Scientist: A phenylalanine in a loop of our target, a TIGR04540 family protein from Lachnospiraceae, offers a nanobody both its ring and its backbone. Here are the sequences, numbered sequentially rather than by an antibody scheme.

Target: MKYRTYCKNQRDVAFVINGIIDKYWCGKLSEKEMKEDILTLYENNKEKLFKDGQFTKIIQQQCGKKRINVISQILKNKLEKLE

Starting nanobody: QVQLVESGGGSVQAGGSLRLSCAASGNIDSIDSMGWFRQAPGKEREGVAALNRGNGITYYADSVKGRFTVSLDNAKNTVYLQMNSLKPEDTALYYCAAGTGWIVFFSFKASAFNYWGQGTQVTVSA

This is the structural model for those sequences.
Amino acid sequence: MKYRTYCKNQRDVAFVINGIIDKYWCGKLSEKEMKEDILTLYENNKEKLFKDGQFTKIIQQQCGKKRINVISQILKNKLEKLE
Amino acid sequence: QVQLVESGGGSVQAGGSLRLSCAASGNIDSIDSMGWFRQAPGKEREGVAALNRGNGITYYADSVKGRFTVSLDNAKNTVYLQMNSLKPEDTALYYCAAGTGWIVFFSFKASAFNYWGQGTQVTVSA
């Protein structure tokens, strides 16, 4: 079963993000697979992730600082390539 | 509550350099981002540079990329703005800002920041 890539709300996006990163941390996903899955969620759920150029408070609260750090680095690299 | 105190503003000739400092005190553990905004007479306040405290990733306005560097000393809870190759159009009141969220891309708005300093004037003469 493939991950749901379009989420209903911010809590659902956070839940999927947490699962992806936790699988990477426990060795069940490669770094490449984790980055690709995170970028797919980003592309499909932007409005649920960000407000005023920052992660929403719900995403930050549900993901926690360690996972936000990972996502932040992935997105910084992606956005620099686009512009 | 967080207090921010700017210093380092002043007057310089075009091509010169200045370094702004912003010392943070109070409940600083709640702060995830810090940065600099500026407001020139007759213009809207605009973001200049910012960083995330947790990973040190920085963001810059296009007009200052390559000339300005934002940095953080976590031990002193102080954010700096090194301004090189200054131009008359850099003349503005510079504000330190701090927020409780992580910055993702440079479209950060003033409304995203919770705490503000009083501002320090930078004047660049031709």
């Amino acid at each position: 079963m493939k991950y749901r890539t379009y989420c209903k709300n911010q809590r659902d996006v956070a839940f999927v993000i947490n699962g992806i990163i936790d699988k990477y941390w426990c060795g069940k996903l490669s770094e490449k697979e984790m980055k690709e899955d995170i970028l797919t969620l980003y592309e499909n759920n932007k409005e649920k992730l960000f407000k005023d150029g920052q992660f929403t408070k719900i995403i930050q609260q549900q993901c926690g600082k360690k996972r936000i750090n990972v996502i932040s680095q992935i997105l910084k690299n992606k956005l620099e390539k686009l512009e | 509550q967080v207090q921010l105190v700017e210093s380092g503003g002043g007057s310089v000739q075009a091509g010169g350099s200045l370094r702004l400092s912003c010392a943070a005190s109070g409940n600083i553990d709640s702060i995830d981002s810090m940065g600099w905004f500026r407001q020139a007479p007759g213009k809207e306040r605009e973001g200049v540079a910012a960083l995330n405290r947790g990973n040190g990733i920085t963001y810059y306005a296009d007009s200052v990329k390559g000339r300005f560097t934002v940095s953080l000393d976590n031990a002193k809870n102080t954010v700096y703005l090194q301004m090189n190759s200054l131009k008359p159009e850099d003349t503005a009141l510079y504000y330190c800002a701090a927020g409780t969220g992580w910055i993702v891309f440079f479209s950060f708005k003033a409304s995203a920041f919770n705490y503000w300093g009083q501002g320090t004037q930078v004047t660049v003469s031709a």

Colleague: That is target Phe55, which meets Trp102 and Val104 of the binder's CDR3, while CDR2 lies against a target helix. Every structure and effect on binding here is a computational prediction, not a measurement.

Scientist: Does changing binder asparagine 55 to tyrosine and serine 107 to alanine enhance affinity over the starting design?

Colleague: No, predicted affinity is greatly diminished. In CDR2, Asn55 hydrogen bonds to target Asn69 and Ser72, while Ser107 only grazes the target loop. The mutant has no reliable placement. A bulky ring may not fit where the small amide does, though either substitution could be responsible.

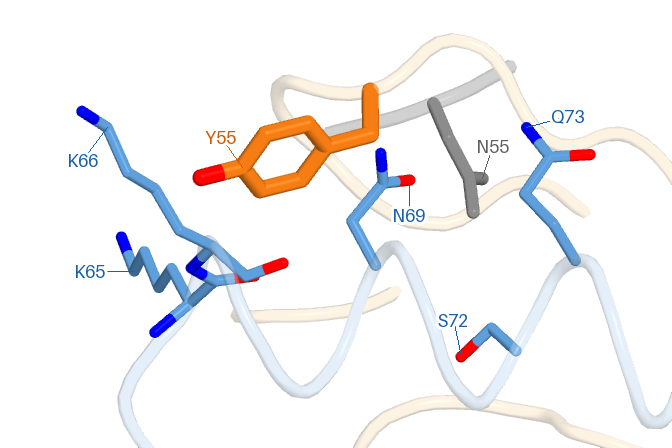
Asparagine 55 to tyrosine, with the old side chain gray, the new one orange, and target residues including Asn69 and Ser72 blue. The close-ups each come from a single predicted structure, whose polar contacts are dashed; some don't hold up in repeat predictions, and the text doesn't count them.

Scientist: Is the mutant with glycine 101 to alanine and phenylalanine 108 to tryptophan worse at binding than the start?

Colleague: Yes, it is predicted to be far worse. In CDR3, Gly101 brushes target Gln54 and Gln60, and Phe108 brushes target Asp52. Both grow, but such faint contacts don't explain why the mutant finds no clear pose.

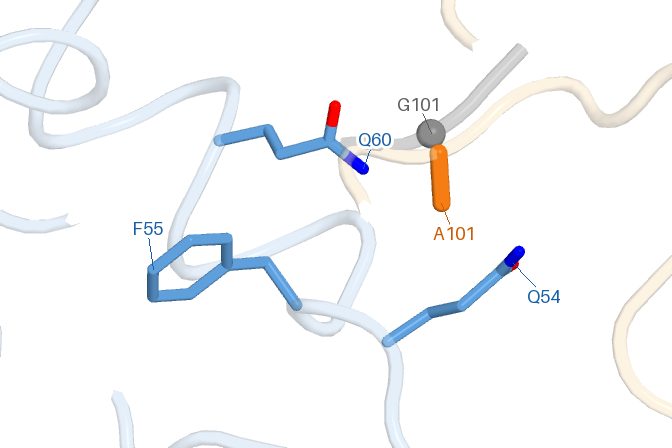
Glycine 101 to alanine, beside target Gln54, Phe55 and Gln60.

Scientist: Do glycine 101 to serine and phenylalanine 105 to leucine make a weaker or stronger partner?

Colleague: Much weaker, it appears from the prediction, with no dependable pose. Phe105 in CDR3 rests against target Phe50, Gly53 and Leu79. Leucine may cover that hydrophobic patch less well than a ring, but the serine could also contribute.

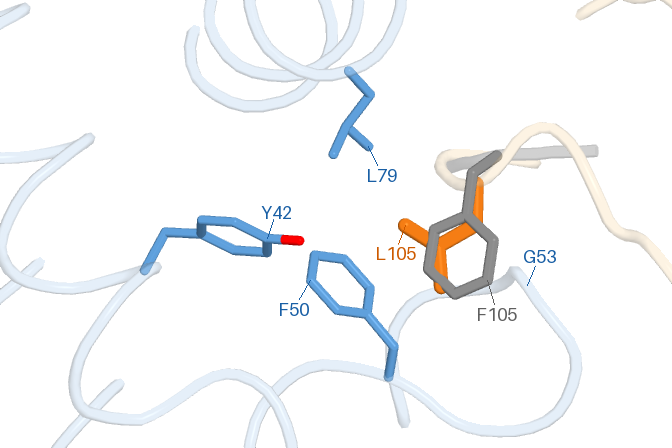
Phenylalanine 105 to leucine, with target Tyr42, Phe50, Gly53 and Leu79.

Scientist: Does the mutant with glycine 101 to leucine and serine 111 to histidine show enhanced affinity?

Colleague: Yes, greatly enhanced in the prediction, making it the current lead. Both original residues hardly reach the target. Leu101 now packs against target Gln54, Lys57 and Gln60, with a backbone hydrogen bond to Gln54, while His111 lies against target Asp52 and hydrogen bonds to it. Binder Asp32, Thr100 and Trp102 also gain contacts with target Gln60. Leucine plausibly covers the carbon stems of polar side chains, and histidine suits a carboxylate, but their contributions can't be separated.

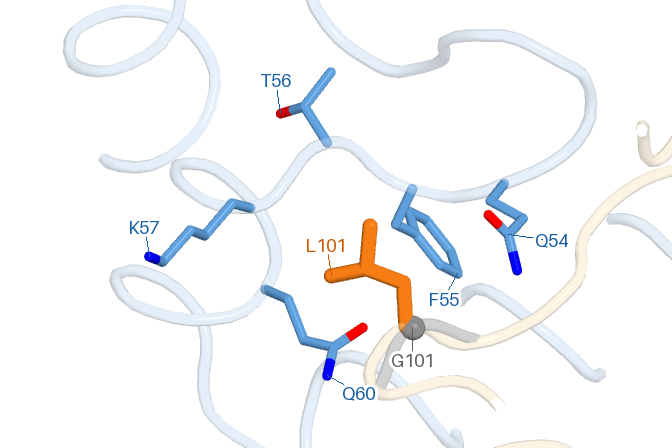
Glycine 101 to leucine, among target Gln54, Lys57 and Gln60.

Scientist: Is binding worse than the current lead's with threonine 58 to valine and histidine 111 to phenylalanine?

Colleague: Yes, it is computed to be far worse, and the placement is uncertain. Phenylalanine cannot reproduce His111's hydrogen bond to target Asp52, a plausible cost. Thr58 in CDR2 has a backbone hydrogen bond with target Lys76, which valine might in principle keep.

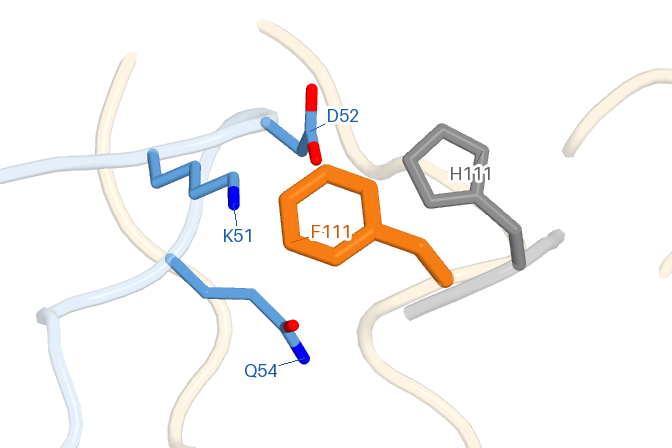
Histidine 111 to phenylalanine, overlaid on the earlier design's pose near target Lys51, Asp52 and Gln54.

Scientist: With aspartate 29 to asparagine and asparagine 55 to arginine, is the nanobody a weaker or stronger partner?

Colleague: Much weaker, as modelled, with no settled pose. Asp29 in CDR1 only skims target Lys65, though its charge is complementary. Arginine may be too long to keep Asn55's bonds to target Asn69 and Ser72, echoing the possible size problem with tyrosine.

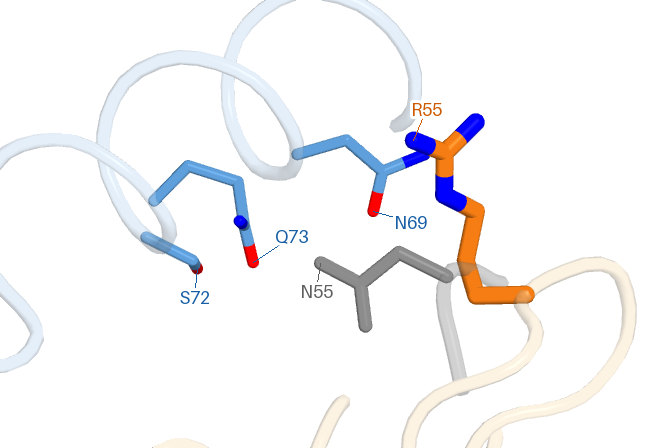
Asparagine 55 to arginine, beside target Asn69, Ser72 and Gln73.

Scientist: Do valine 104 to threonine and phenylalanine 105 to tyrosine enhance affinity?

Colleague: No, expected affinity falls sharply, and no convincing complex emerges. In the current lead, Val104 sits against target Phe50, Gln54, Phe55 and Leu75, and Phe105 against target Tyr42, Phe50, Gly53 and Leu79. Each substitution brings a hydroxyl to this largely oily patch, where burying it may be costly.

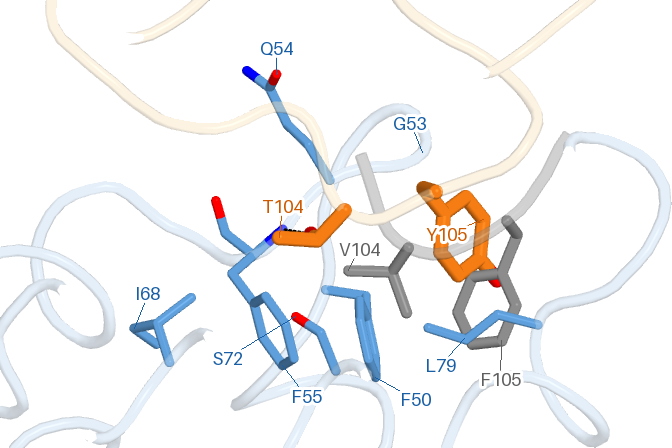
Valine 104 to threonine and phenylalanine 105 to tyrosine, with target Phe50, Phe55 and Leu79.

Scientist: Is the mutant with serine 107 to asparagine and alanine 112 to glycine worse at binding?

Colleague: No, it's predicted to be better, and both substitutions join the current lead. Asn107, like serine, just brushes target Asp52 and Gly53. Gly112 keeps alanine's faint touch on target Gln54 but not on Asp52. Nearby, binder Lys109 gains a hydrogen bond between its backbone and that of target Asp52, so the pair may help CDR3 settle against the target loop.

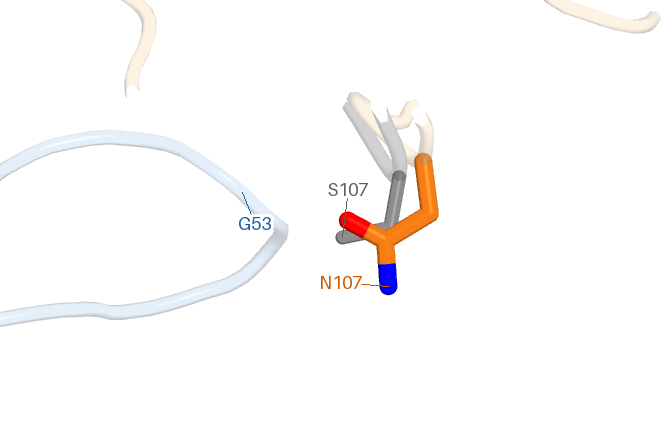
Serine 107 to asparagine, near target Gly53.

Scientist: Do phenylalanine 108 to serine and glycine 112 to leucine give a weaker or stronger partner?

Colleague: Far weaker, the prediction suggests, with no trustworthy placement. Phe108 only grazes target Asp52 and Gly53, and Gly112 target Gln54, so lost contacts explain little. Removing a ring and adding bulk nearby might reshape CDR3.

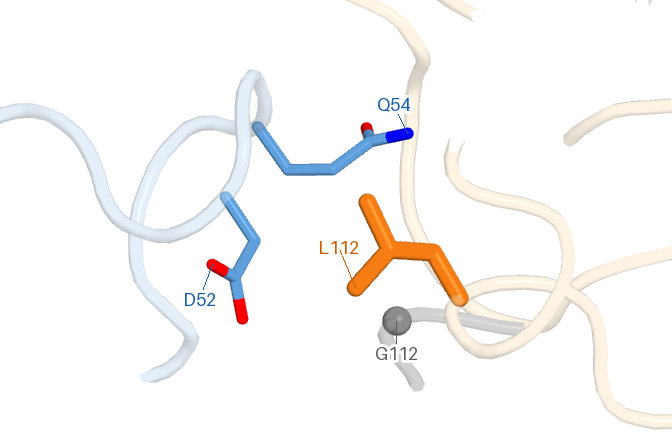
Glycine 112 to leucine, beside target Asp52 and Gln54.

Scientist: Is affinity enhanced by isoleucine 57 to leucine and phenylalanine 106 to glycine?

Colleague: Yes, predicted affinity is enhanced, and this becomes the current lead. Leu57 in CDR2 lies against target Gln73 and Lys76, as isoleucine does, and binder Tyr59 gains a hydrogen bond to target Ser72. Position 106 has no consistent target contact before or after. Leucine's different branching may let CDR2 sit better, or glycine may relax CDR3.

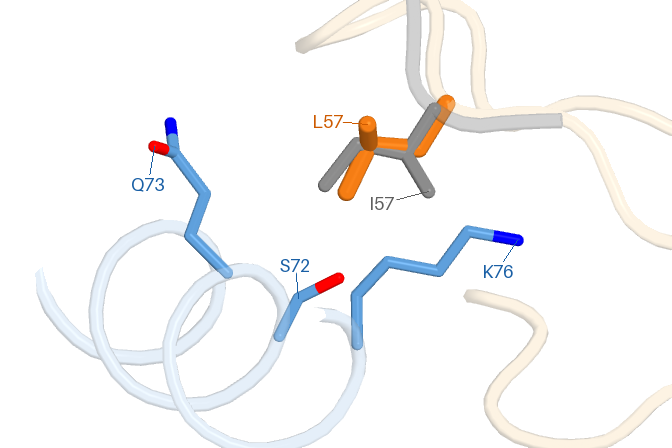
Isoleucine 57 to leucine, with target Ser72, Gln73 and Lys76.

Scientist: Is binding worse with leucine 57 to arginine and threonine 100 to valine?

Colleague: Yes, far worse as computed, and the pose is unresolved. Arginine would put a positive charge where Leu57 meets target Lys76, possibly causing repulsion. Thr100 in CDR3 has a backbone hydrogen bond with target Gln60, and the effect of losing its hydroxyl is unclear.

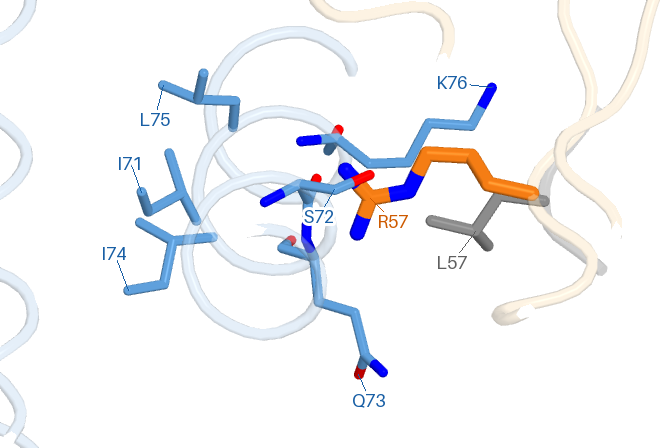
Leucine 57 to arginine, overlaid on the earlier design's pose near target Ser72, Gln73 and Lys76.

Scientist: Is the mutant with leucine 101 to glycine and phenylalanine 105 to serine a weaker or stronger partner?

Colleague: Much weaker, it appears from the model. Gly101 gives up leucine's packing against target Gln54, Lys57 and Gln60. Ser105 merely brushes target Gly53, losing the backbone bond there and the ring's contacts with target Tyr42, Phe50 and Leu79. Binder Asn55, Thr100 and Trp102 lose contacts too. New ones elsewhere with target Gly53 and Gln54 apparently cannot make up for so much lost packing.

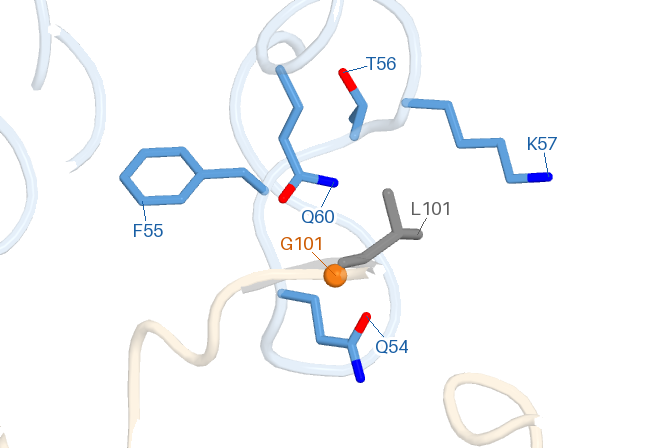
Leucine 101 to glycine, among target Gln54, Lys57 and Gln60.

Scientist: Do phenylalanine 105 to leucine and asparagine 107 to tyrosine enhance affinity over the current lead?

Colleague: No, modelled affinity is greatly diminished. Leu105 keeps the packing and backbone bond with target Gly53 but loses target Tyr42, Phe50 and Leu79. Tyr107 touches the target as lightly as asparagine does. That suggests the ring's reach matters beyond simple hydrophobicity, although tyrosine's effect isn't separated.

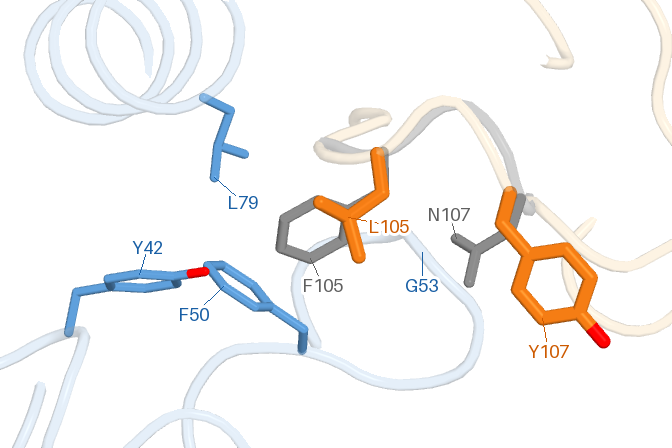
Phenylalanine 105 to leucine and asparagine 107 to tyrosine, with target Tyr42, Phe50, Gly53 and Leu79.

Scientist: Is binding worse when tyrosine 59 to serine accompanies phenylalanine 105 to leucine?

Colleague: Yes, it is expected to be far worse, with no well-defined complex. Tyr59 in CDR2 hydrogen bonds to target Ser72 and leans on target Lys76, and serine is probably too short to do both. Leucine at 105 may again leave the hydrophobic patch uncovered.

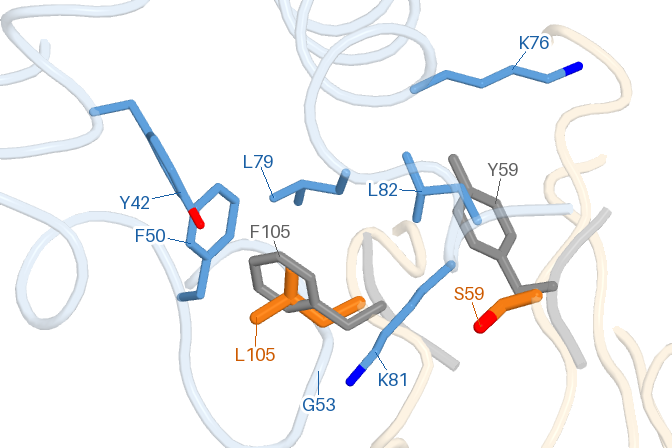
Tyrosine 59 to serine and phenylalanine 105 to leucine, with target Tyr42, Phe50, Lys76 and Leu79.

Scientist: Do serine 33 to glutamate and valine 104 to methionine make a weaker or stronger partner?

Colleague: Much weaker, by the prediction. Met104 keeps target Phe50, Phe55 and the backbone bond to Gly53, but trades target Gln54 for Leu75 and Lys76. Glu33 in CDR1 loses serine's light touch on target Gln54. Binder Asn55 and Tyr59 lose their bonds to target Ser72, and Leu101 its packing against target Gln60, so the longer methionine may be nudging the interface out of place.

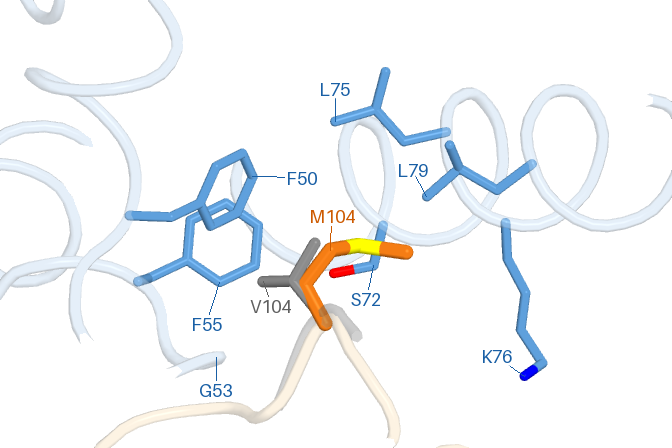
Valine 104 to methionine, among target Phe50, Phe55, Leu75 and Lys76.

Scientist: Does the mutant with asparagine 52 to isoleucine and glycine 112 to arginine show enhanced affinity?

Colleague: No, computed affinity drops steeply, and the binder can't be placed reliably. Asn52 in CDR2 only skims target Ser72, and Gly112 target Gln54, so the contacts offer no clear cause. Arginine, like leucine, may need more room than position 112 allows.

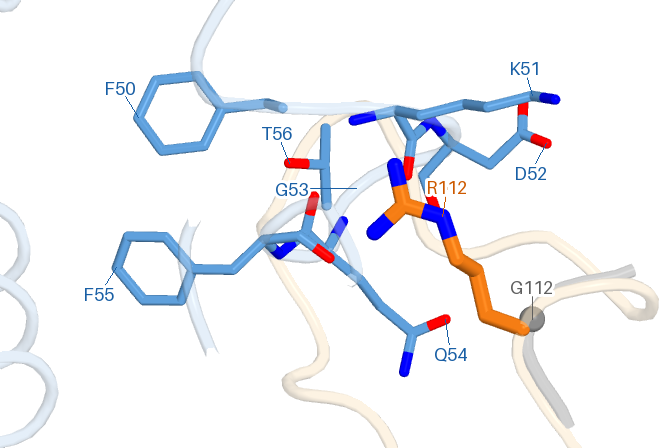
Glycine 112 to arginine, overlaid on the earlier design's pose near target Asp52, Gly53 and Gln54.

Scientist: Is binding worse with tyrosine 59 to isoleucine and phenylalanine 105 to tyrosine?

Colleague: Yes, far worse in the prediction, with no firm pose. Isoleucine cannot supply Tyr59's hydrogen bond to target Ser72. Tyrosine at 105 keeps a ring, but its hydroxyl may again suit the patch around target Phe50 and Leu79 poorly.

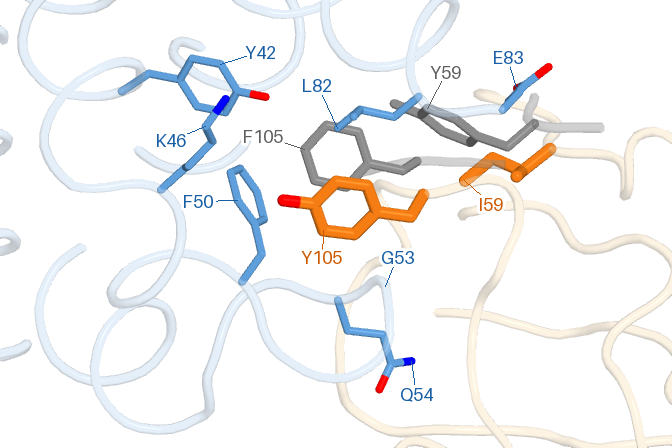
Tyrosine 59 to isoleucine and phenylalanine 105 to tyrosine, with target Tyr42, Phe50 and Gly53.

Scientist: Do valine 104 to lysine and glycine 112 to leucine give a weaker or stronger partner?

Colleague: Far weaker, as modelled, and the arrangement is uncertain. Lysine would bring a charge to where Val104 nestles against target Phe50 and Phe55, which is probably costly. Leucine may also crowd the spot where Gly112 grazes target Gln54.

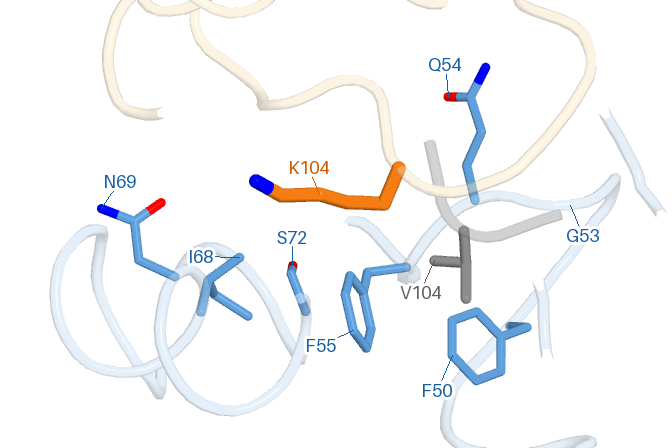
Valine 104 to lysine, near target Phe50, Gln54 and Phe55.

Scientist: Which design comes out best overall?

Colleague: The current lead, with Leu57, Leu101, Gly106, Asn107, His111 and Gly112, is predicted to bind far better than the start. Its confidently modelled interface also includes a salt bridge from binder framework Lys65 to target Glu83.

Its sequence is: QVQLVESGGGSVQAGGSLRLSCAASGNIDSIDSMGWFRQAPGKEREGVAALNRGNGLTYYADSVKGRFTVSLDNAKNTVYLQMNSLKPEDTALYYCAAGTLWIVFGNFKAHGFNYWGQGTQVTVSA

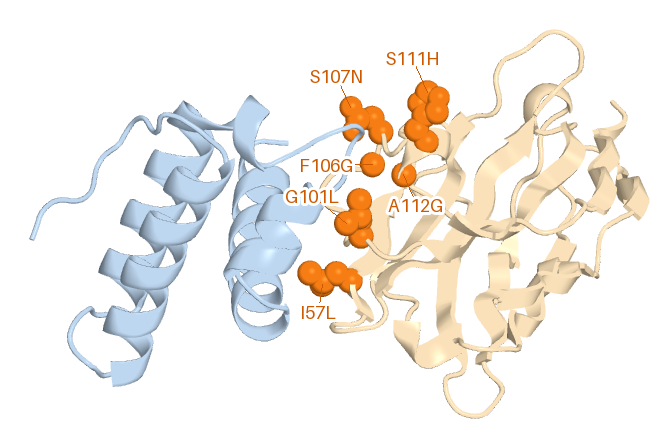
The whole final complex, with the target pale blue, the binder pale orange, and side chains that differ from the start as orange spheres.

Scientist: So what does this target want from a binder?

Colleague: The predictions favor a CDR3 that pairs its backbone with target Asp52, Gly53 and Phe55 and presents closely fitted hydrophobic side chains. That means leucine at 101 against target Gln54, Lys57 and Gln60, compact valine at 104, and phenylalanine at 105 reaching target Tyr42, Phe50 and Leu79. Binder Trp102 packs broadly at the center, though no mutant tests it.

Along the target helix, they favor a small amide at binder position 55, an uncharged aliphatic side chain at 57 and tyrosine at 59. Binder Asp32, also untested, supplies a negative charge for target Lys65.

Since the substitutions come in pairs, the cautions are inferences. The predictions lean against polar or longer side chains at binder position 104, smaller or hydroxyl-bearing ones at 105, bulk at 55 or 112, positive charge at 57, and losing the hydrogen-bonding rings at 59 and 111.